# Mutations in a nanobody modelled against a YdhG-like protein

The target was a bacterial YdhG-like domain-containing protein: MDRSPRGAASKSRNDGGGASAKIRAYMASLPPESRAALQKLRADVKAAAPGAVESFSYGIPGFRLDGRLLVWCAAWKRHTSLYPITPALLRAHRVNVAGYETSKGTIRFPRTSPIPSALVRRLVKARVSEVKTAKKARS

The starting nanobody, numbered sequentially along its chain, was: EVQLVESGGGLVQPGRSLTLSCAASGFTSDIIGMGWYRQAPGKQRELVAAIFYGDISYADSVKGRFTISRDNAKNSIYLQMNSLRPEDTALYYCAAEGGDRDMRRYWGQGTQVTVSS

In silico complex, binder last:
Amino acid sequence: MDRSPRGAASKSRNDGGGASAKIRAYMASLPPESRAALQKLRADVKAAAPGAVESFSYGIPGFRLDGRLLVWCAAWKRHTSLYPITPALLRAHRVNVAGYETSKGTIRFPRTSPIPSALVRRLVKARVSEVKTAKKARS
Amino acid sequence: EVQLVESGGGLVQPGRSLTLSCAASGFTSDIIGMGWYRQAPGKQRELVAAIFYGDISYADSVKGRFTISRDNAKNSIYLQMNSLRPEDTALYYCAAEGGDRDMRRYWGQGTQVTVSS
Repeated sequence: MDRSPRGAASKSRNDGGGASAKIRAYMASLPPESRAALQKLRADVKAAAPGAVESFSYGIPGFRLDGRLLVWCAAWKRHTSLYPITPALLRAHRVNVAGYETSKGTIRFPRTSPIPSALVRRLVKARVSEVKTAKKARS
Repeated sequence: EVQLVESGGGLVQPGRSLTLSCAASGFTSDIIGMGWYRQAPGKQRELVAAIFYGDISYADSVKGRFTISRDNAKNSIYLQMNSLRPEDTALYYCAAEGGDRDMRRYWGQGTQVTVSS
């Protein structure tokens, strides 16, 4: 985090100040089943990306790795979402994601079923590789 | 070059409506999250509404009065603000994240909304 928020189209700081308190408040606001599902999802993200730092932006929790967006994760009325899920990841995991809504760069996990930890960890590990590759290509 | 261009602000009387627009350009990939924030004098910048593809969130203070929408073909978002109140007076900023190589958040310059009698 860092930056002045002034300029149009300027690179922005993330909203990292006070993120823990905002995440706690967000989690406390959720119905119990939604809270449990999202807590599990967040744990799976941390397990798959141990260097990631939790963040809070656009009213939802997320994770950043080396200052870059890794994923957002959020609970909604009928599902829990993970963003972004790139076309490459969708192709690589086509069979495992076939039962989920993925057409909009997200994967939506229905409230009616447990979130599959193995799939989440696989997707997040692949996302970590994407973020690290993009950073290395820059330097 | 990434640009977010806001428009639609102005001075209106309480109870009236305004539509804010934000056009995004210069992004090299799909913009993942977009939203409206506002900052009143002496206050912290706060989220008003956000959209992640089809998932929409509103601040409690604007639920039922404000509607966010997105035109993906134009990389634009809108904020329909109905039943405006003096406490909605603020500088309104468009924000976007995830549409470039660095996956950074970008801000517009802001458009002023003033609600007074």

All structures here were predicted, and every statement about binding rests on a computed assessment of their interfaces, not on a measurement.

1. The first mutant was F52->R/D55->T/R105->N. In the starting nanobody, F52 of CDR2 lay against target Y58, I60, W72 and Y83. Nearby, binder D55 hydrogen-bonded to target W76, H79, S81 and Y83 and formed a salt bridge with R108. R105 of CDR3 paired with target D15 and touched Y58. Predicted binding was far weaker, and the mutant could not be placed reliably on the target. A charge among hydrophobic side chains and the removal of two salt bridges were plausible costs, but their effects could not be separated.

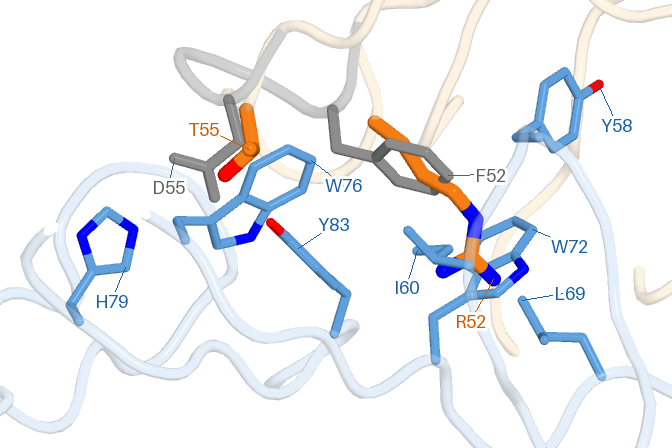
D55->T and F52->R overlaid on the starting pose near target Y58, W72, W76 and Y83, with old side chains gray, new ones orange and target residues blue. The close-ups each come from a single predicted structure, whose polar contacts are dashed; a bond that most other predictions lack is treated as absent in the text.

2. D55->L changed only the CDR2 aspartate that linked target W76, H79, S81, Y83 and R108. The mutation was predicted to destabilize the complex greatly. Leucine kept just a contact with W76, the nanobody shifted, and the backbone of binder A96 lost its hydrogen bond to target Y58. Leucine resembles aspartate in shape but has no charge or hydrogen-bonding group, so the site probably depended on the carboxylate.

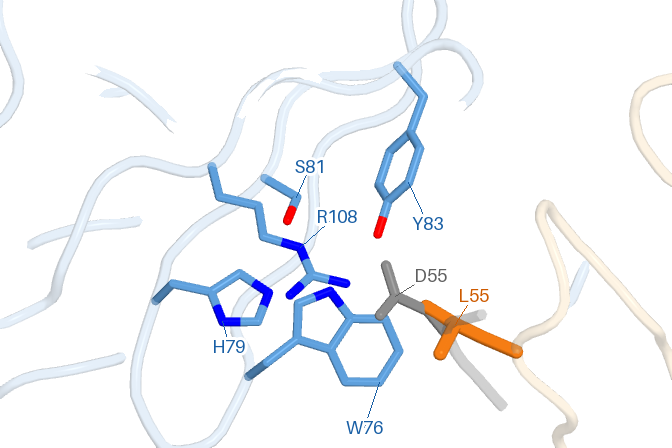
D55->L among target W76, H79, S81, Y83 and R108.

3. Y106->F removed the hydroxyl from a CDR3 residue that had no consistent contact with the target. Predicted binding was essentially unchanged. Phenylalanine likewise found no steady partner, although the pose moved and binder E97, D100 and M103 reached target L69, T86 and V131, respectively. The hydroxyl appeared to be dispensable.

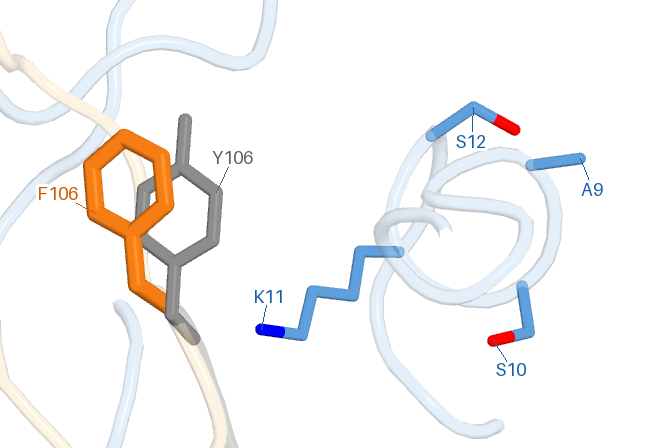
Y106->F with target A9, S10, K11 and S12.

4. G35->L/A95->V/Y106->Q altered that tyrosine again, along with two small residues beside target Y58: G35 of CDR1 grazed it, and A95 of CDR3 rested against it. The modelled interaction became much weaker, and no dependable pose emerged. Larger side chains may have crowded the space occupied by Y58, though none of these mutations was tested alone.

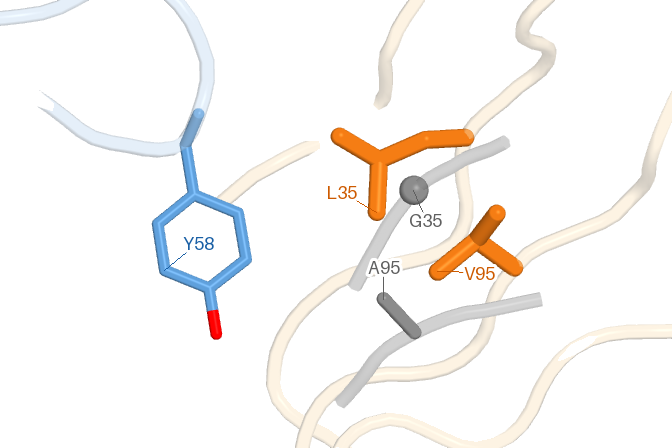
G35->L and A95->V beside target Y58.

5. R101->Y/D102->S/R105->H replaced three charged CDR3 residues. R101 had hydrogen-bonded to the backbone of target A137, while D102 and R105 had formed salt bridges with target R138 and D15, respectively. The mutant was predicted to bind about as tightly as the start. Binder Y101 touched target A134 and bonded through its backbone to R68, whereas S102 only brushed target R138. Binder H105 lay against target K11 and Y58 and hydrogen-bonded to the latter. These new contacts may have offset the lost ion pairs.

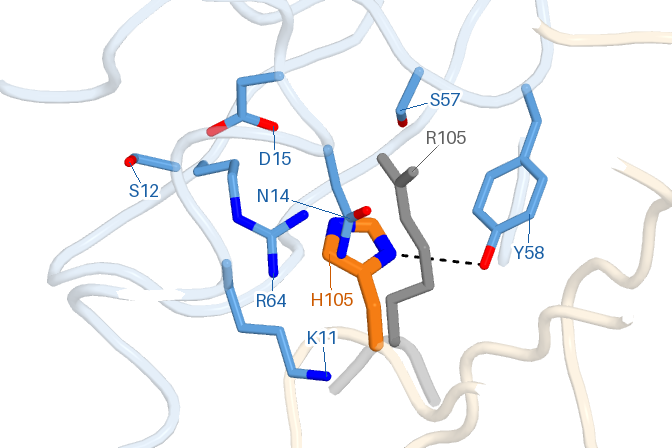
R105->H near target K11, D15, Y58 and R64.

6. R105->M singled out the CDR3 arginine that paired with target D15 and leaned on Y58. Predicted binding was weaker. Methionine still touched Y58, but the salt bridge was gone, and binder E97 no longer packed against that tyrosine. A polar interaction at this position may have mattered: the histidine of the previous mutant had made a hydrogen bond, whereas methionine offered only packing.

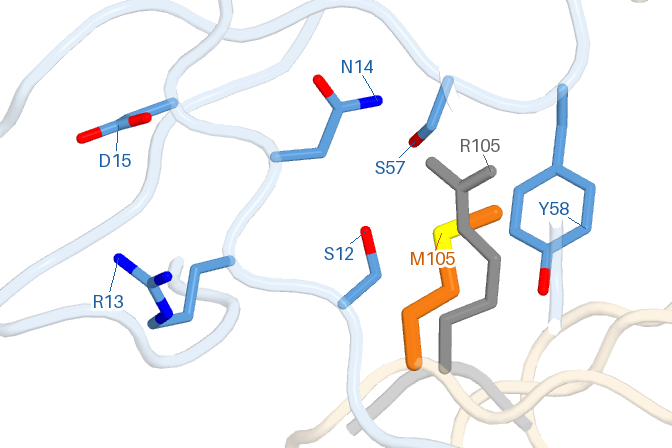
R105->M near target N14, D15, S57 and Y58.

7. R104->Y replaced a CDR3 arginine that sat close to another positive charge, target R138. The strength of the modelled interaction hardly changed, and the start remained the best design so far. The tyrosine lay along target K11, S12 and R13, and binder V2 and L4 met target A9. These additions did not explain the neutral result, unless contacts with this possibly flexible N-terminal stretch were worth little.

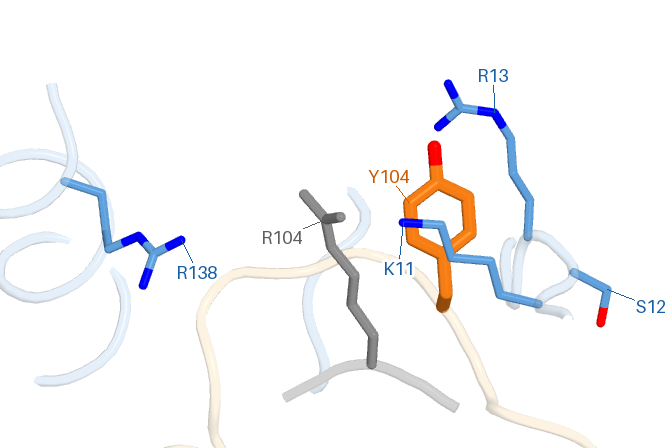
R104->Y with target K11, S12, R13 and R138.

8. S57->N lengthened a CDR2 side chain that rested on target W76. The mutation was predicted to stabilize the complex, and it was carried forward in the best design so far. Asparagine kept the W76 contact and added hydrogen bonds to the backbone of target Y58 and G59. Its amide probably reached main-chain groups that lay too far away for the serine hydroxyl.

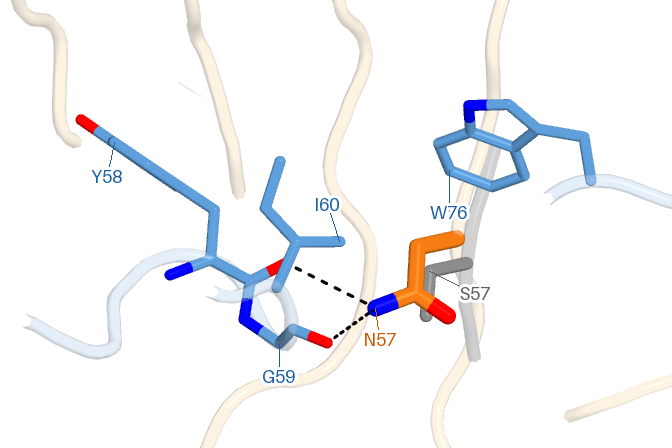
S57->N beside target Y58, G59, I60 and W76.

9. D55->L was next made in the N57 design, where the aspartate still bonded to target W76, H79, S81, Y83 and R108. This mutant was predicted to bind more weakly than the best design so far. Leucine touched W76 and Y83 but made none of the polar links, and binder N57 lost its bond to target G59. New contacts elsewhere, including a backbone hydrogen bond from binder G33 to target Y58, apparently could not make up for the carboxylate.

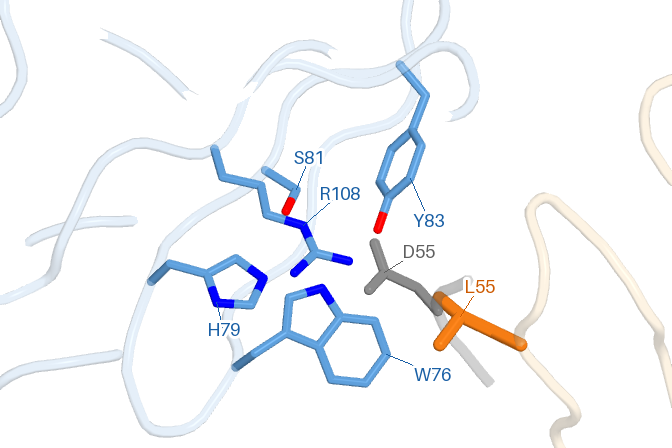
D55->L in the N57 design, with target W76, H79, S81, Y83 and R108.

10. N57->F put an aromatic ring in place of the CDR2 amide that touched target W76 and bonded to the backbone of Y58 and G59. The modelled interaction weakened sharply. The nanobody moved, and phenylalanine contacted only G59. Taken with the serine and asparagine results, this suggested that the position rewarded hydrogen bonding at the proper distance more than size.

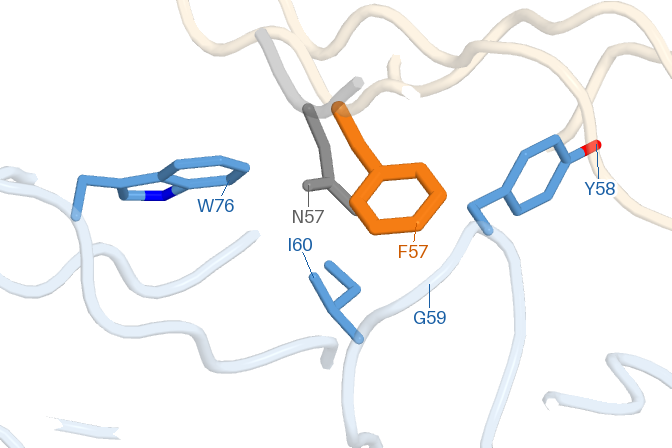
N57->F beside target Y58, G59, I60 and W76.

11. D55->Q/D102->W/Y106->S changed the aspartate at the center of the CDR2 polar network and two CDR3 residues. In the best design so far, binder D102 paired with target R68 and R138, and binder Y106 touched target A9. Predicted binding was much weaker. In a shifted pose, Q55 merely rested on target W76, while W102 and S106 had no lasting contacts. The result fitted a need for aspartate at position 55, but the CDR3 losses could also have contributed.

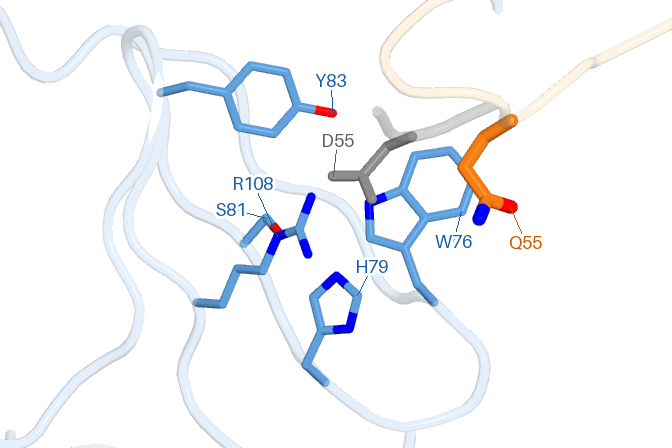
D55->Q among target W76, H79, S81, Y83 and R108.

12. M103->Q exchanged a CDR3 methionine lying against target L69 for a polar residue of similar length. The mutant was predicted to bind more tightly and became the best design so far, now carrying N57 and Q103. Glutamine contacted both R68 and L69 of the target. As the pose adjusted, binder I32, F52 and Y53 gained contacts with target L69, W76 and Y83, respectively, although binder D102 lost its salt bridge to R68. An amide may have suited the surroundings of that arginine, or the gain may have come from the repacking of CDR1 and CDR2.

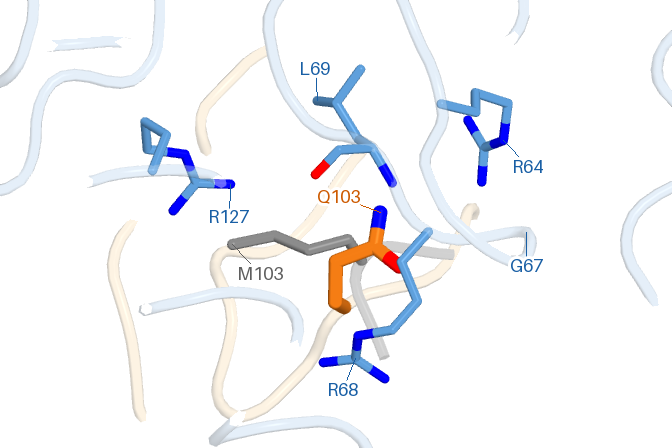
M103->Q near target R64, G67, R68, L69 and R127.

13. G54->E added an acidic side chain at a CDR2 glycine that made only glancing contact with target R108. The change was predicted to destabilize the complex. Glutamate formed a salt bridge with R108 but also approached the like charge of target E101. Binder I32 and F52 lost their contacts with target L69 and W76, and the backbone of binder D100 lost a hydrogen bond to target R68. In this pose, repulsion and lost contacts seemed to outweigh the new ion pair.

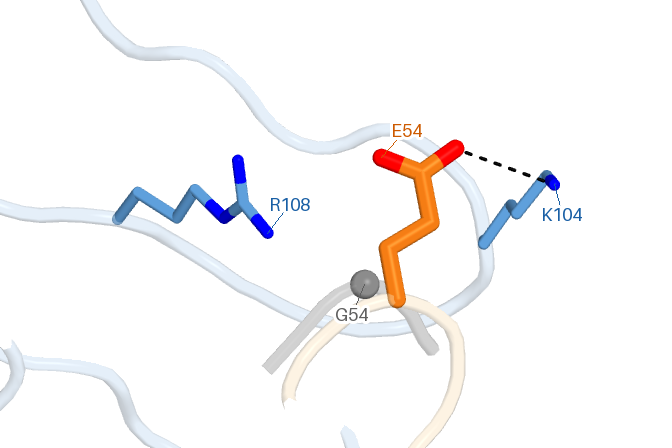
G54->E with target K104 and R108.

14. F52->I placed a smaller, branched side chain where the CDR2 ring met target Y58, I60, W72, W76 and Y83. Predicted binding stayed about level, and the best design so far was retained. Isoleucine kept all of those partners except W76. Binder Y53 gained target P84, while binder I32 lost both P84 and L69. The patch appeared to accept a suitably sized hydrophobic residue, aromatic or not.

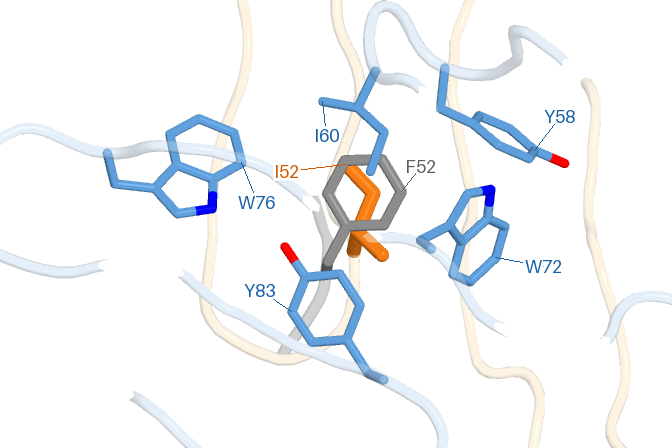
F52->I against target Y58, I60, W72, W76 and Y83.

15. G33->Y/F52->V/R105->Y changed one residue in each CDR, all near target Y58. Binder G33 skimmed Y58 and W72, F52 covered the hydrophobic patch, and R105 now touched only Y58. Together the mutations were predicted to destabilize the complex severely. Both new tyrosines contacted Y58, but valine reached neither Y58 nor W76. The pose shifted, and binder N57 lost its bond to target G59. Two added rings and a shorter residue at position 52 may have distorted the fit around Y58, with no single mutation clearly responsible.

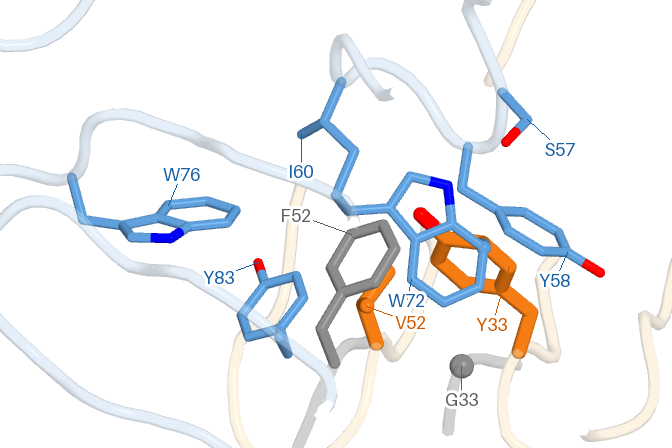
F52->V and G33->Y with target Y58, I60, W72, W76 and Y83.

16. G33->A/F52->I/G54->E combined two CDR2 mutations already tried with a methyl group in CDR1. Binder G33 had lightly touched target Y58 and W72, F52 had lain across the hydrophobic patch, and G54 had grazed target R108. The modelled interaction became stronger, and all three mutations joined the best design so far. Alanine packed against Y58 and W72, and isoleucine held Y58, I60, W72 and Y83. In the altered pose, E54 hydrogen-bonded to target S103 instead of sitting near R108 and E101. The methyl may have filled a small gap while the glutamate escaped repulsion. Because G33->A was never tested alone, the gain could be assigned only to the combination.

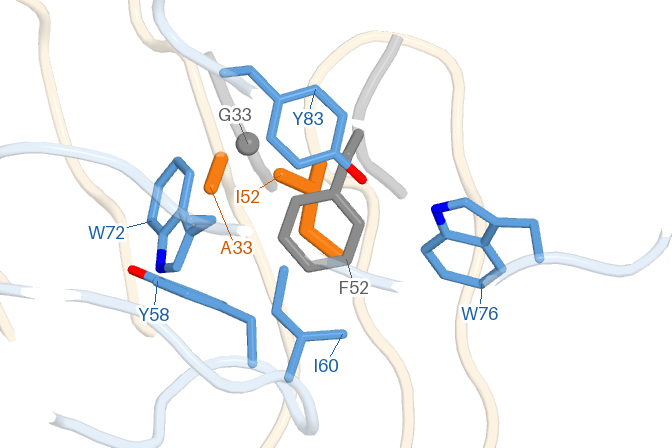
F52->I and G33->A with target Y58, I60, W72, W76 and Y83.

17. Y53->L replaced a CDR2 tyrosine that spread across target Y83, P84, K104, G105 and T106. The mutant was predicted to bind more weakly and was not kept. Leucine retained Y83, P84 and G105 but missed K104 and T106, and binder D100 lost a salt bridge to target R127. The longer, flatter tyrosine probably spanned these two segments of the target more fully.

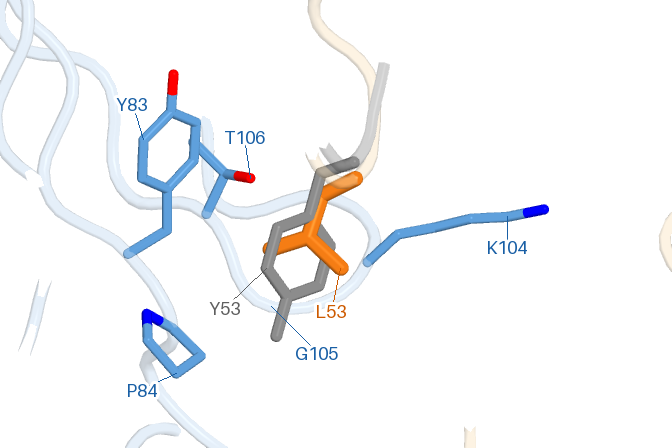
Y53->L against target Y83, P84, K104, G105 and T106.

The best design overall was mutant 16, which differed from the start by G33->A/F52->I/G54->E/S57->N/M103->Q. Its interface was modelled with confidence, and its predicted binding was far stronger than that of the starting nanobody.

Its sequence was: EVQLVESGGGLVQPGRSLTLSCAASGFTSDIIAMGWYRQAPGKQRELVAAIIYEDINYADSVKGRFTISRDNAKNSIYLQMNSLRPEDTALYYCAAEGGDRDQRRYWGQGTQVTVSS

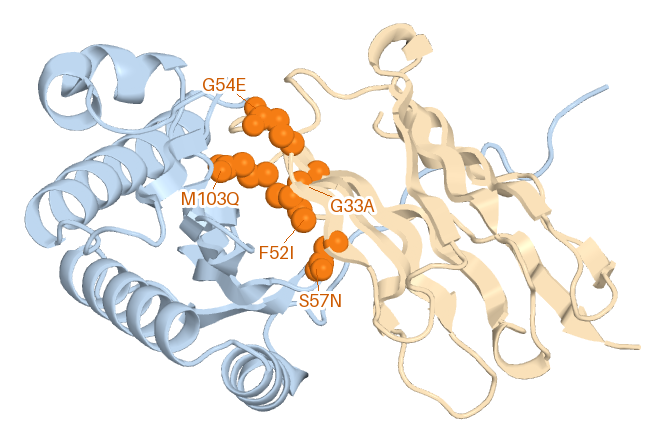
The final complex, with the target pale blue, the nanobody pale orange and the side chains that differ from the start as orange spheres.

The predictions favored a binder that enclosed target Y58 and covered the neighboring hydrophobic surface of I60, W72 and Y83. Binder A33, Y37, L47, A50, I52, A95, E97 and R105 surrounded Y58, with hydrogen bonds from Y37 and the backbone of A96 and E97. Position 52 accepted phenylalanine or isoleucine, position 53 preferred tyrosine to leucine, and the best design had small residues at 33, 35 and 95.

Around this core, the models favored specific polar side chains: aspartate at binder position 55 for target W76, S81, Y83 and R108, asparagine at 57 for the backbone of target Y58 and G59, and glutamine at 103 beside target R68. Arginine did better than methionine at 105, and glutamate at 54 was favored only in company with A33 and I52. Binder positions 101, 102, 104 and 106 tolerated some changes without benefit. The predictions argued most strongly against replacing D55 or putting phenylalanine at 57 and, on the evidence of combined mutants only, against adding bulk to the small residues around target Y58 beyond an alanine.